Researcher: The target is 7,8-dihydroneopterin aldolase from Suttonella: MKDTIFLNNLAVEAIIGILPHERLKKQTLIIDLALETDFTAAAESDDVADAISYADVADYTLDFAQHSEFGLLETFAAALIDALFAEFPVDAITITLQKPGAIAATREVGIKMHRRREQ

The starting nanobody, numbered sequentially along its chain, is: DVQLQESGGGSVQAGGSLTLSCTASGLDPSSSFLGWYRQAPGKERELIATITSDGETYYKDSVQGRFIITRDNTGDNTKSTVTLQMNRLKPEDTAVYYCNTYNLDRETETWGQGTRVTVSS

A model of the two together, with the target as the first chain:
């Protein structure tokens, strides 16, 4: 098991979906993030400079979503993962996206995506 | 099959009003969204207003408060009329306006032929 930073139940606002009304009004997405990184330096130094700030990850994700206009959850997820790799020195990212209320028969519909940083 | 017939385009001075109308036939009103798109010269077609099968209305920010979309499903349960009342028109509203239907069950769209609106200053 790798050292992991996680943020669960992060609520973000985004334009998402292919339906006409979805293009005109932001919807809430619920995001779980797991970021694999190495905690060795931070655990030894007790220095915040040696750690990845989970607050910075949350703020970055909120801003990304706020400026996004993807149709598909898969495209949103792939783009967010690419952006997080570019911004944070993490080795792998797992994301779970949930779109509340998308189907009346179920409370939540969503996707889960895992990517490892390319060499 | 869904068929759309648009009317009401034309020329008007800035500050004026126009009403576009679109008759949609062959659709199921309970499962169809109706909407208006526009395409200005050299620009991409953009959705400006939609009205859901339940009657909820949504507008692009640039037209919010000036344009009013309504739908009337009276008479025939396979026929709907969608109307776009355009008030306080500006030269930047000059475009070809397209009526559109989106069927929720089939996930298909149908487009009208377009009607030109010109707003002169």
């Amino acid at each position: 098991m790798k050292d992991t930073i996680f943020l669960n139940n992060l609520a973000v606002e985004a334009i998402i979906g292919i339906l006409p009304h979805e293009r005109l009004k932001k919807q809430t997405l619920i995001i779980d993030l797991a970021l694999e990184t190495d905690f060795t330096a931070a655990a030894e130094s007790d220095d915040v400079a040696d750690a990845i700030s989970y607050a910075d990850v949350a703020d970055y994700t909120l801003d990304f979503a706020q400026h996004s206009e993807f149709g598909l959850l898969e495209t949103f997820a792939a783009a967010l993962i690419d952006a997080l790799f570019a911004e944070f020195p993490v080795d792998a990212i797992t994301i779970t996206l949930q779109k509340p209320g998308a189907i009346a028969a179920t409370r939540e519909v969503g996707i889960k995506m895992h990517r490892r940083r390319e060499q | 099959d869904v068929q759309l017939q648009e009317s009401g385009g034309g020329s008007v001075q800035a500050g004026g009003s126009l009403t576009l109308s679109c008759t949609a036939s062959g659709l199921d009103p309970s499962s169809s969204f109706l909407g208006w798109y526009r395409q200005a010269p050299g620009k991409e077609r953009e959705l400006i207003a939609t009205i859901t099968s339940d009657g909820e209305t949504y507008y692009k920010d640039s037209v919010q408060g000036r344009f009013i979309i309504t739908r009337d499903n009276t008479g025939d349960n396979t026929k709907s009329t969608v109307t776009l009342q355009m008030n306080r028109l500006k030269p930047e509203d000059t475009a070809v306006y397209y009526c559109n239907t989106y069927n929720l069950d089939r996930e298909t769209e149908t487009w009208g032929q377009g009607t030109r609106v010109t707003v002169s200053s």

Modeller: Every structure and effect described here comes from prediction rather than measurement.

Researcher: What does F33->L + Y58->Q + Y59->V do to the nanobody?

Modeller: The modelled interaction gets weaker. In the starting design, our reference, binder F33 in CDR1 rests on target P20 and H21. In CDR2, Y58 lies against target H21, L24 and K25, while Y59 grazes L24. Losing three aromatic rings may cost packing, but the variant has no reliable placement to show it.

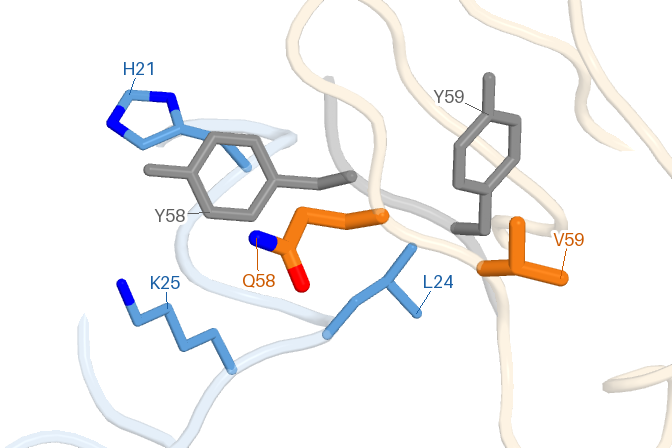
Y58->Q + Y59->V, with old side chains gray, new ones orange, and target H21, L24 and K25 blue. In every panel, a dashed line is a polar contact in that particular model; a bond that most other predictions lack is treated as absent in the text.

Researcher: And Y58->F + L104->M?

Modeller: The modelled interaction is essentially unchanged, so the reference stays. F58 keeps target H21 and L24 but loses K25, and in CDR3, M104 only brushes target L19, where leucine packs. The hydroxyl at 58 seems dispensable.

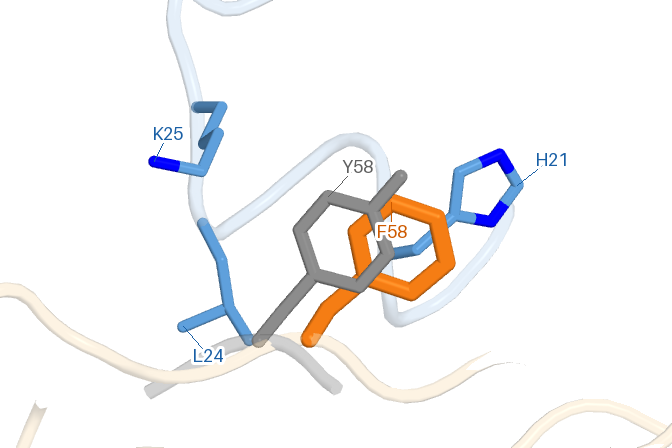
Y58->F beside target H21, L24 and K25.

Researcher: What about F33->M + Y58->M + Y59->V?

Modeller: That is computed to be strongly unfavorable, with no dependable pose. Flexible methionines may be poor substitutes for flat rings against the target helix carrying P20, H21 and L24, though no mutation is isolated.

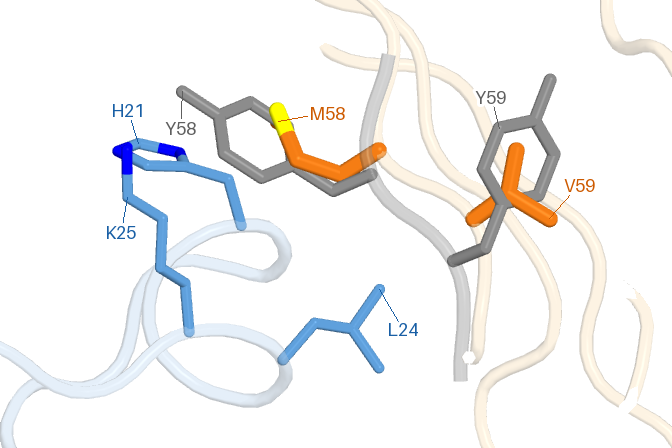
Y58->M + Y59->V near target H21, L24 and K25.

Researcher: How does Y102->F + E107->L fare in CDR3?

Modeller: The modelled interaction gets stronger, and this becomes the reference. F102 covers target L19 and P20 as tyrosine does. E107 has no steady contact, whereas L107 lightly touches target I18 and L19. Both mutations reduce polarity beside a hydrophobic patch, which plausibly helps.

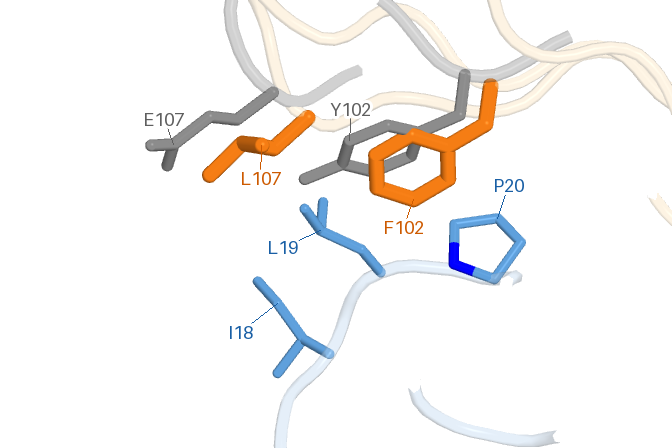
Y102->F + E107->L with target I18, L19 and P20.

Researcher: From there, F33->Y + Y58->L + L107->A?

Modeller: The modelled interaction gets much weaker, and the binder's position is uncertain. Leucine removes the ring facing target H21, L24 and K25, alanine shortens the reach toward target I18 and L19, and tyrosine adds a hydroxyl at 33. Any could contribute.

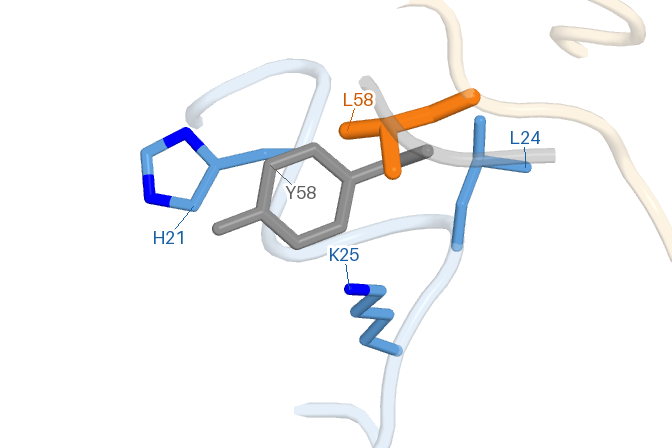
Y58->L alongside target H21, L24 and K25.

Researcher: What happens with T50->Q + Y59->M?

Modeller: The pair is computed to be very unfavorable. In the reference, binder T50 sits against target P20 and H21, and Y59 skims target L24. Glutamine may be too long for threonine's space, but there is no trustworthy pose to check.

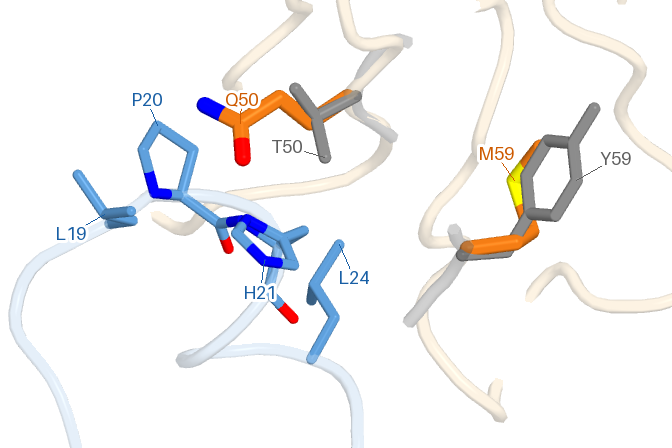
T50->Q + Y59->M laid onto the reference pose, with target L19, P20, H21 and L24.

Researcher: And F33->T + Y59->S?

Modeller: The modelled interaction holds about level, and neither mutation is kept. T33 retains target P20 but loses H21, which binder T52 now meets, perhaps in compensation. S59 grazes target L24 as before, so neither ring appears essential.

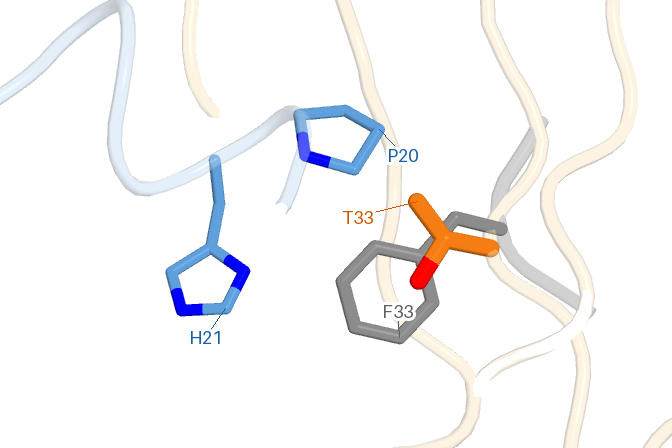
F33->T beside target P20 and H21.

Researcher: What does F33->D + F102->Y give?

Modeller: Little change in the modelled interaction, so the reference stands. D33 only brushes target P20 and H21, and binder T52 again picks up H21. Y102 covers target L19 and P20 like phenylalanine, suggesting either ring can serve.

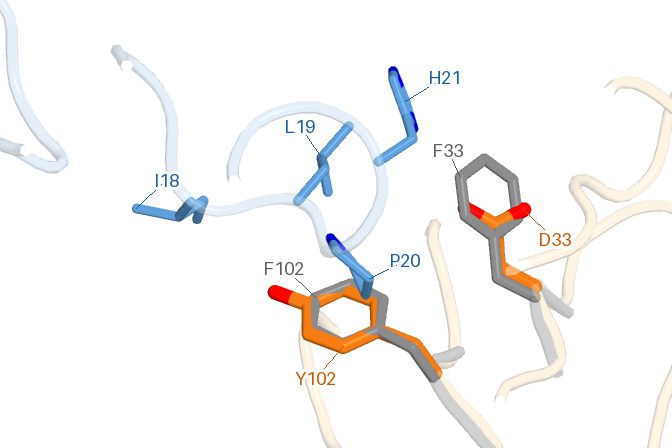
F33->D + F102->Y with target I18, L19, P20 and H21.

Researcher: How about T50->A + L107->I?

Modeller: The modelled interaction weakens sharply, leaving no credible pose. Alanine may leave a gap where threonine meets target P20 and H21. Since L107 only grazes target I18 and L19, position 50 is the likelier cause, though isoleucine's different branching could matter.

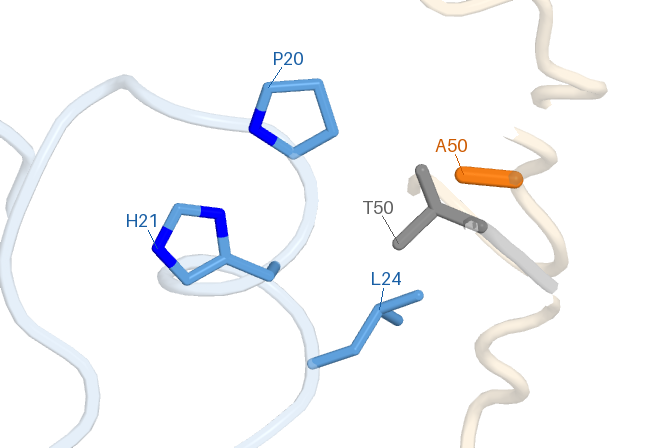
T50->A near target P20, H21 and L24.

Researcher: And F33->Y + F102->W + L104->W?

Modeller: This variant is computed to be highly unfavorable and cannot be placed reliably. In the reference, F33 and F102 share target P20, while L104 lightly touches target L19. Enlarging all three may crowd this small patch.

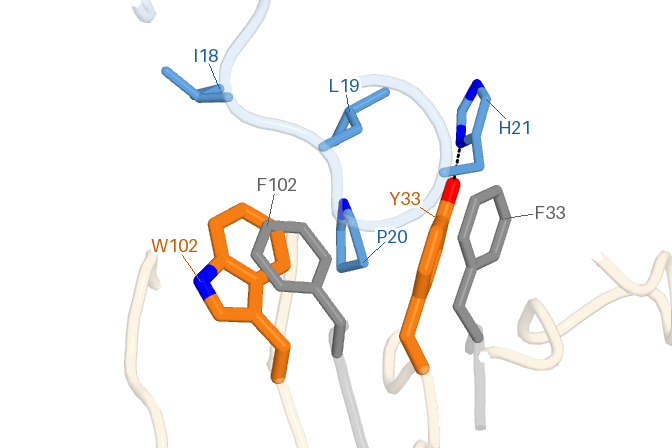
F33->Y + F102->W beside target I18, L19, P20 and H21.

Researcher: What comes of Y58->I + E109->Q?

Modeller: A much weaker modelled interaction, with no settled pose. Binder E109 has no steady target contact, so suspicion falls on 58, where branched isoleucine probably cannot match a ring's coverage of target H21, L24 and K25.

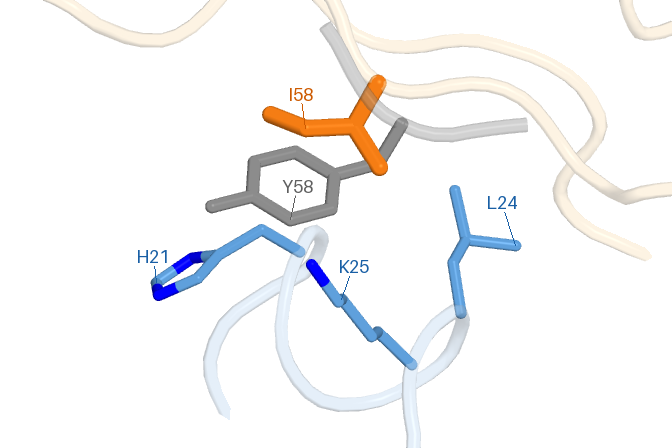
Y58->I with target H21, L24 and K25.

Researcher: What about F33->L + T50->Q + Y59->L?

Modeller: Together they are computed to be strongly unfavorable, and the new contacts are uncertain. Both F33 and T50 ordinarily meet target P20 and H21. Glutamine at 50 again accompanies a large loss, consistent with a tight fit there.

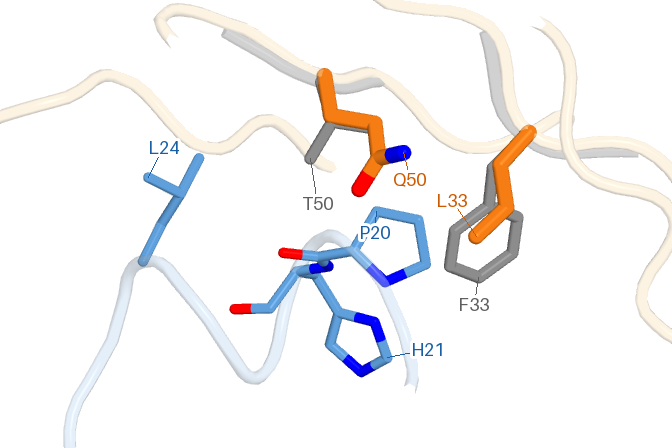
F33->L + T50->Q overlaid on the reference pose, with target P20, H21 and L24.

Researcher: And Y58->M + Y59->V + F102->L?

Modeller: The modelled interaction gets far weaker, without a convincing placement. The rings facing target L24 on one side and L19 on the other are gone. All the replacements are hydrophobic, suggesting that shape matters too.

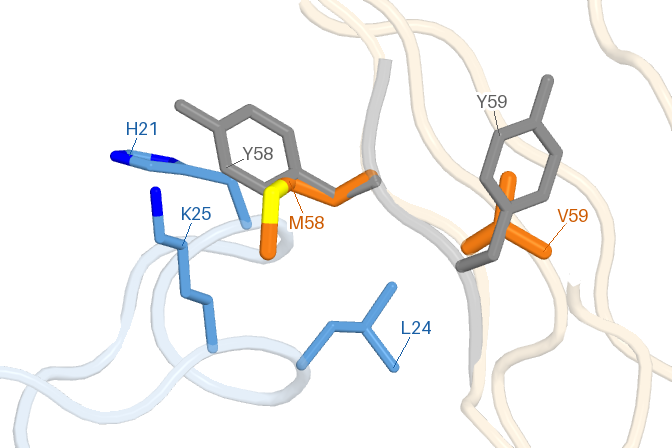
Y58->M + Y59->V superimposed on the reference pose, with target H21, L24 and K25.

Researcher: How does Y59->R + F102->N do?

Modeller: It is computed to be very unfavorable. Small, polar asparagine probably covers target L19 and P20 poorly, and arginine adds charge near target L24. With no reliable pose, their shares remain unclear.

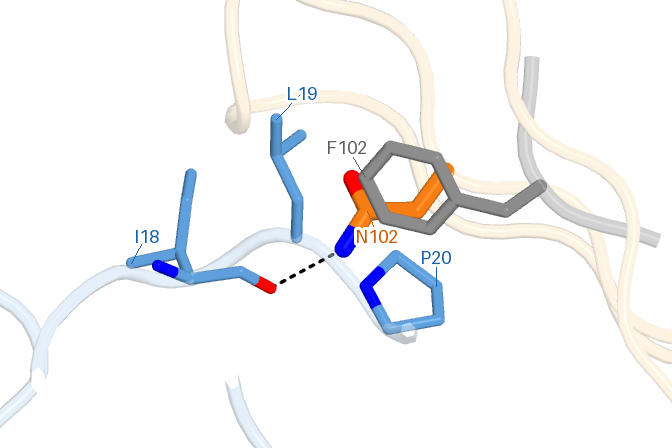
F102->N near target I18, L19 and P20.

Researcher: What about T50->V + Y58->W + F102->Y?

Modeller: The modelled interaction becomes much weaker, and the pose is unresolved. Y102 is tolerated elsewhere, which points toward the other two. Valine lacks threonine's hydroxyl, and tryptophan may be too bulky against target H21, L24 and K25.

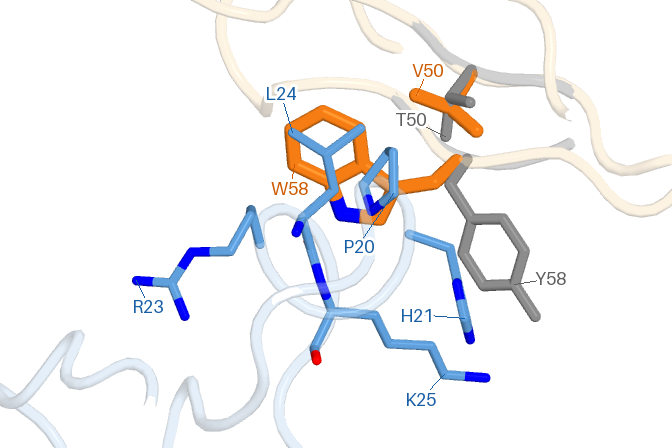
T50->V + Y58->W laid onto the reference pose, with target P20, H21, R23, L24 and K25.

Researcher: And F33->E + Y58->F?

Modeller: That is computed to be favorable and becomes the reference. E33 still lies against target P20 and H21, and adds hydrogen bonds to H21's backbone and side chain. F58 keeps target H21, L24 and K25, while binder T52 gains contact with H21. Y58->F appears earlier in a neutral variant, so glutamate's hydrogen bonds are a plausible explanation, although that mutation is not isolated.

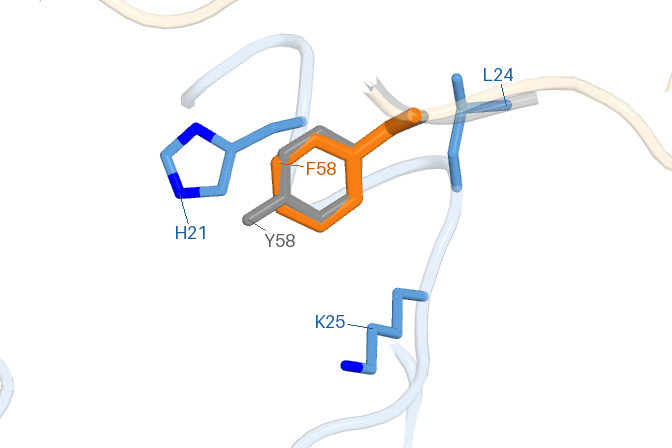
Y58->F alongside target H21, L24 and K25.

Researcher: What does S31->L + S53->P + L104->W do?

Modeller: The modelled interaction gets stronger, and all three carry forward. Where L104 meets only target L19, the broader W104 also reaches H21. That may explain the gain, and suggests tryptophan's earlier poor showing depends on the residues around it. Binder positions 31 and 53 make no steady target contact before or after, but could influence loop shape.

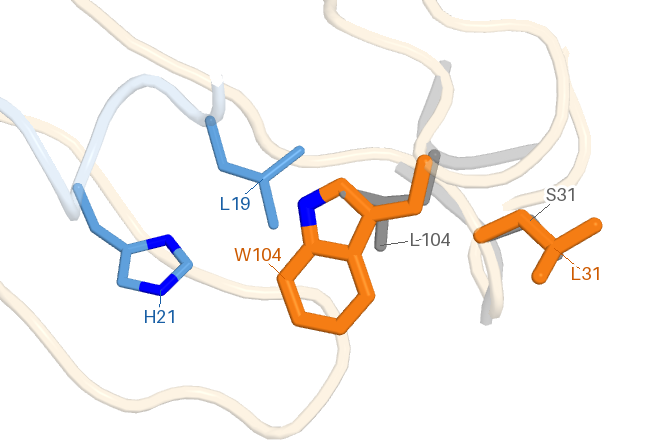
S31->L + L104->W with target L19 and H21.

Researcher: And E33->D + F58->P + Y59->F?

Modeller: It is computed to be unfavorable, so the reference stays. D33 preserves the packing and both hydrogen bonds to target H21, and F59 still grazes target L24. P58 keeps target H21 and L24 but loses K25. That contact also disappears in a neutral variant, so the contacts alone do not explain the drop; the missing aromatic ring may matter.

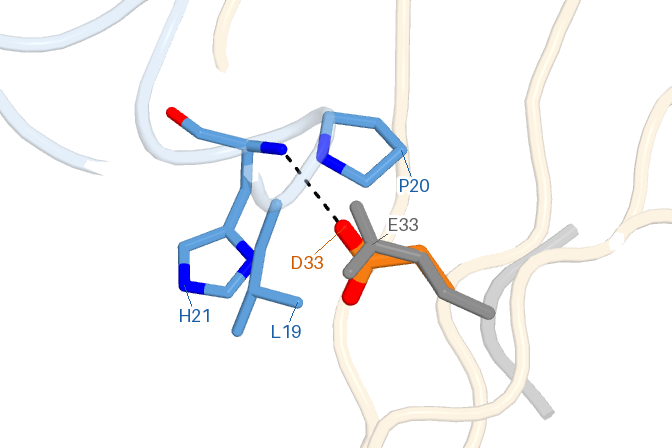
E33->D beside target L19, P20 and H21.

Researcher: Which design is best overall?

Modeller: The one carrying S31->L + F33->E + S53->P + Y58->F + Y102->F + L104->W + E107->L. Its modelled interaction is far stronger than the starting design's, and its interface is predicted with moderate confidence. Its sequence is: DVQLQESGGGSVQAGGSLTLSCTASGLDPSLSELGWYRQAPGKERELIATITPDGETFYKDSVQGRFIITRDNTGDNTKSTVTLQMNRLKPEDTAVYYCNTFNWDRLTETWGQGTRVTVSS

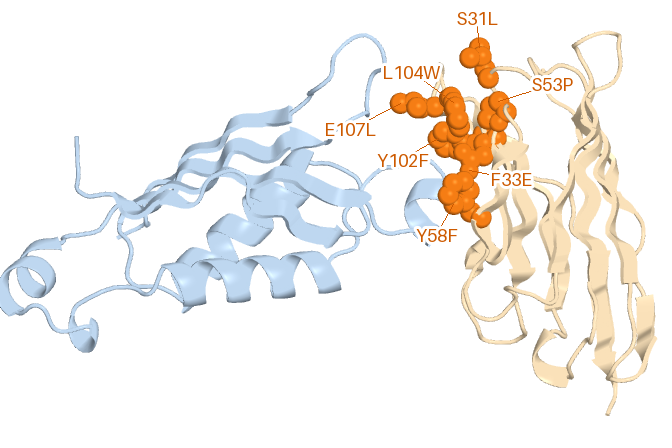
The final complex, with the target pale blue, the binder pale orange and side chains differing from the start as orange spheres.

Researcher: What does this target want from a binder?

Modeller: The predictions favor hydrophobic cover for target I18, L19, P20 and L24, with hydrogen bonds to H21. On the binder, that means glutamate at 33 facing target H21, and phenylalanine or tyrosine at 58 and 102, lying over target H21, L24 and K25 and over target L19 and P20, respectively. Binder W104 spans target L19 and H21, and L107 reaches target I18. Binder T50 and T52 sit against target H21, while framework L47, never varied, meets target P20 and L24.

The predictions argue against replacing T50, or putting tryptophan or a nonaromatic side chain at 58 or 102. Since every variant combines mutations, these preferences are inferred from recurring patterns.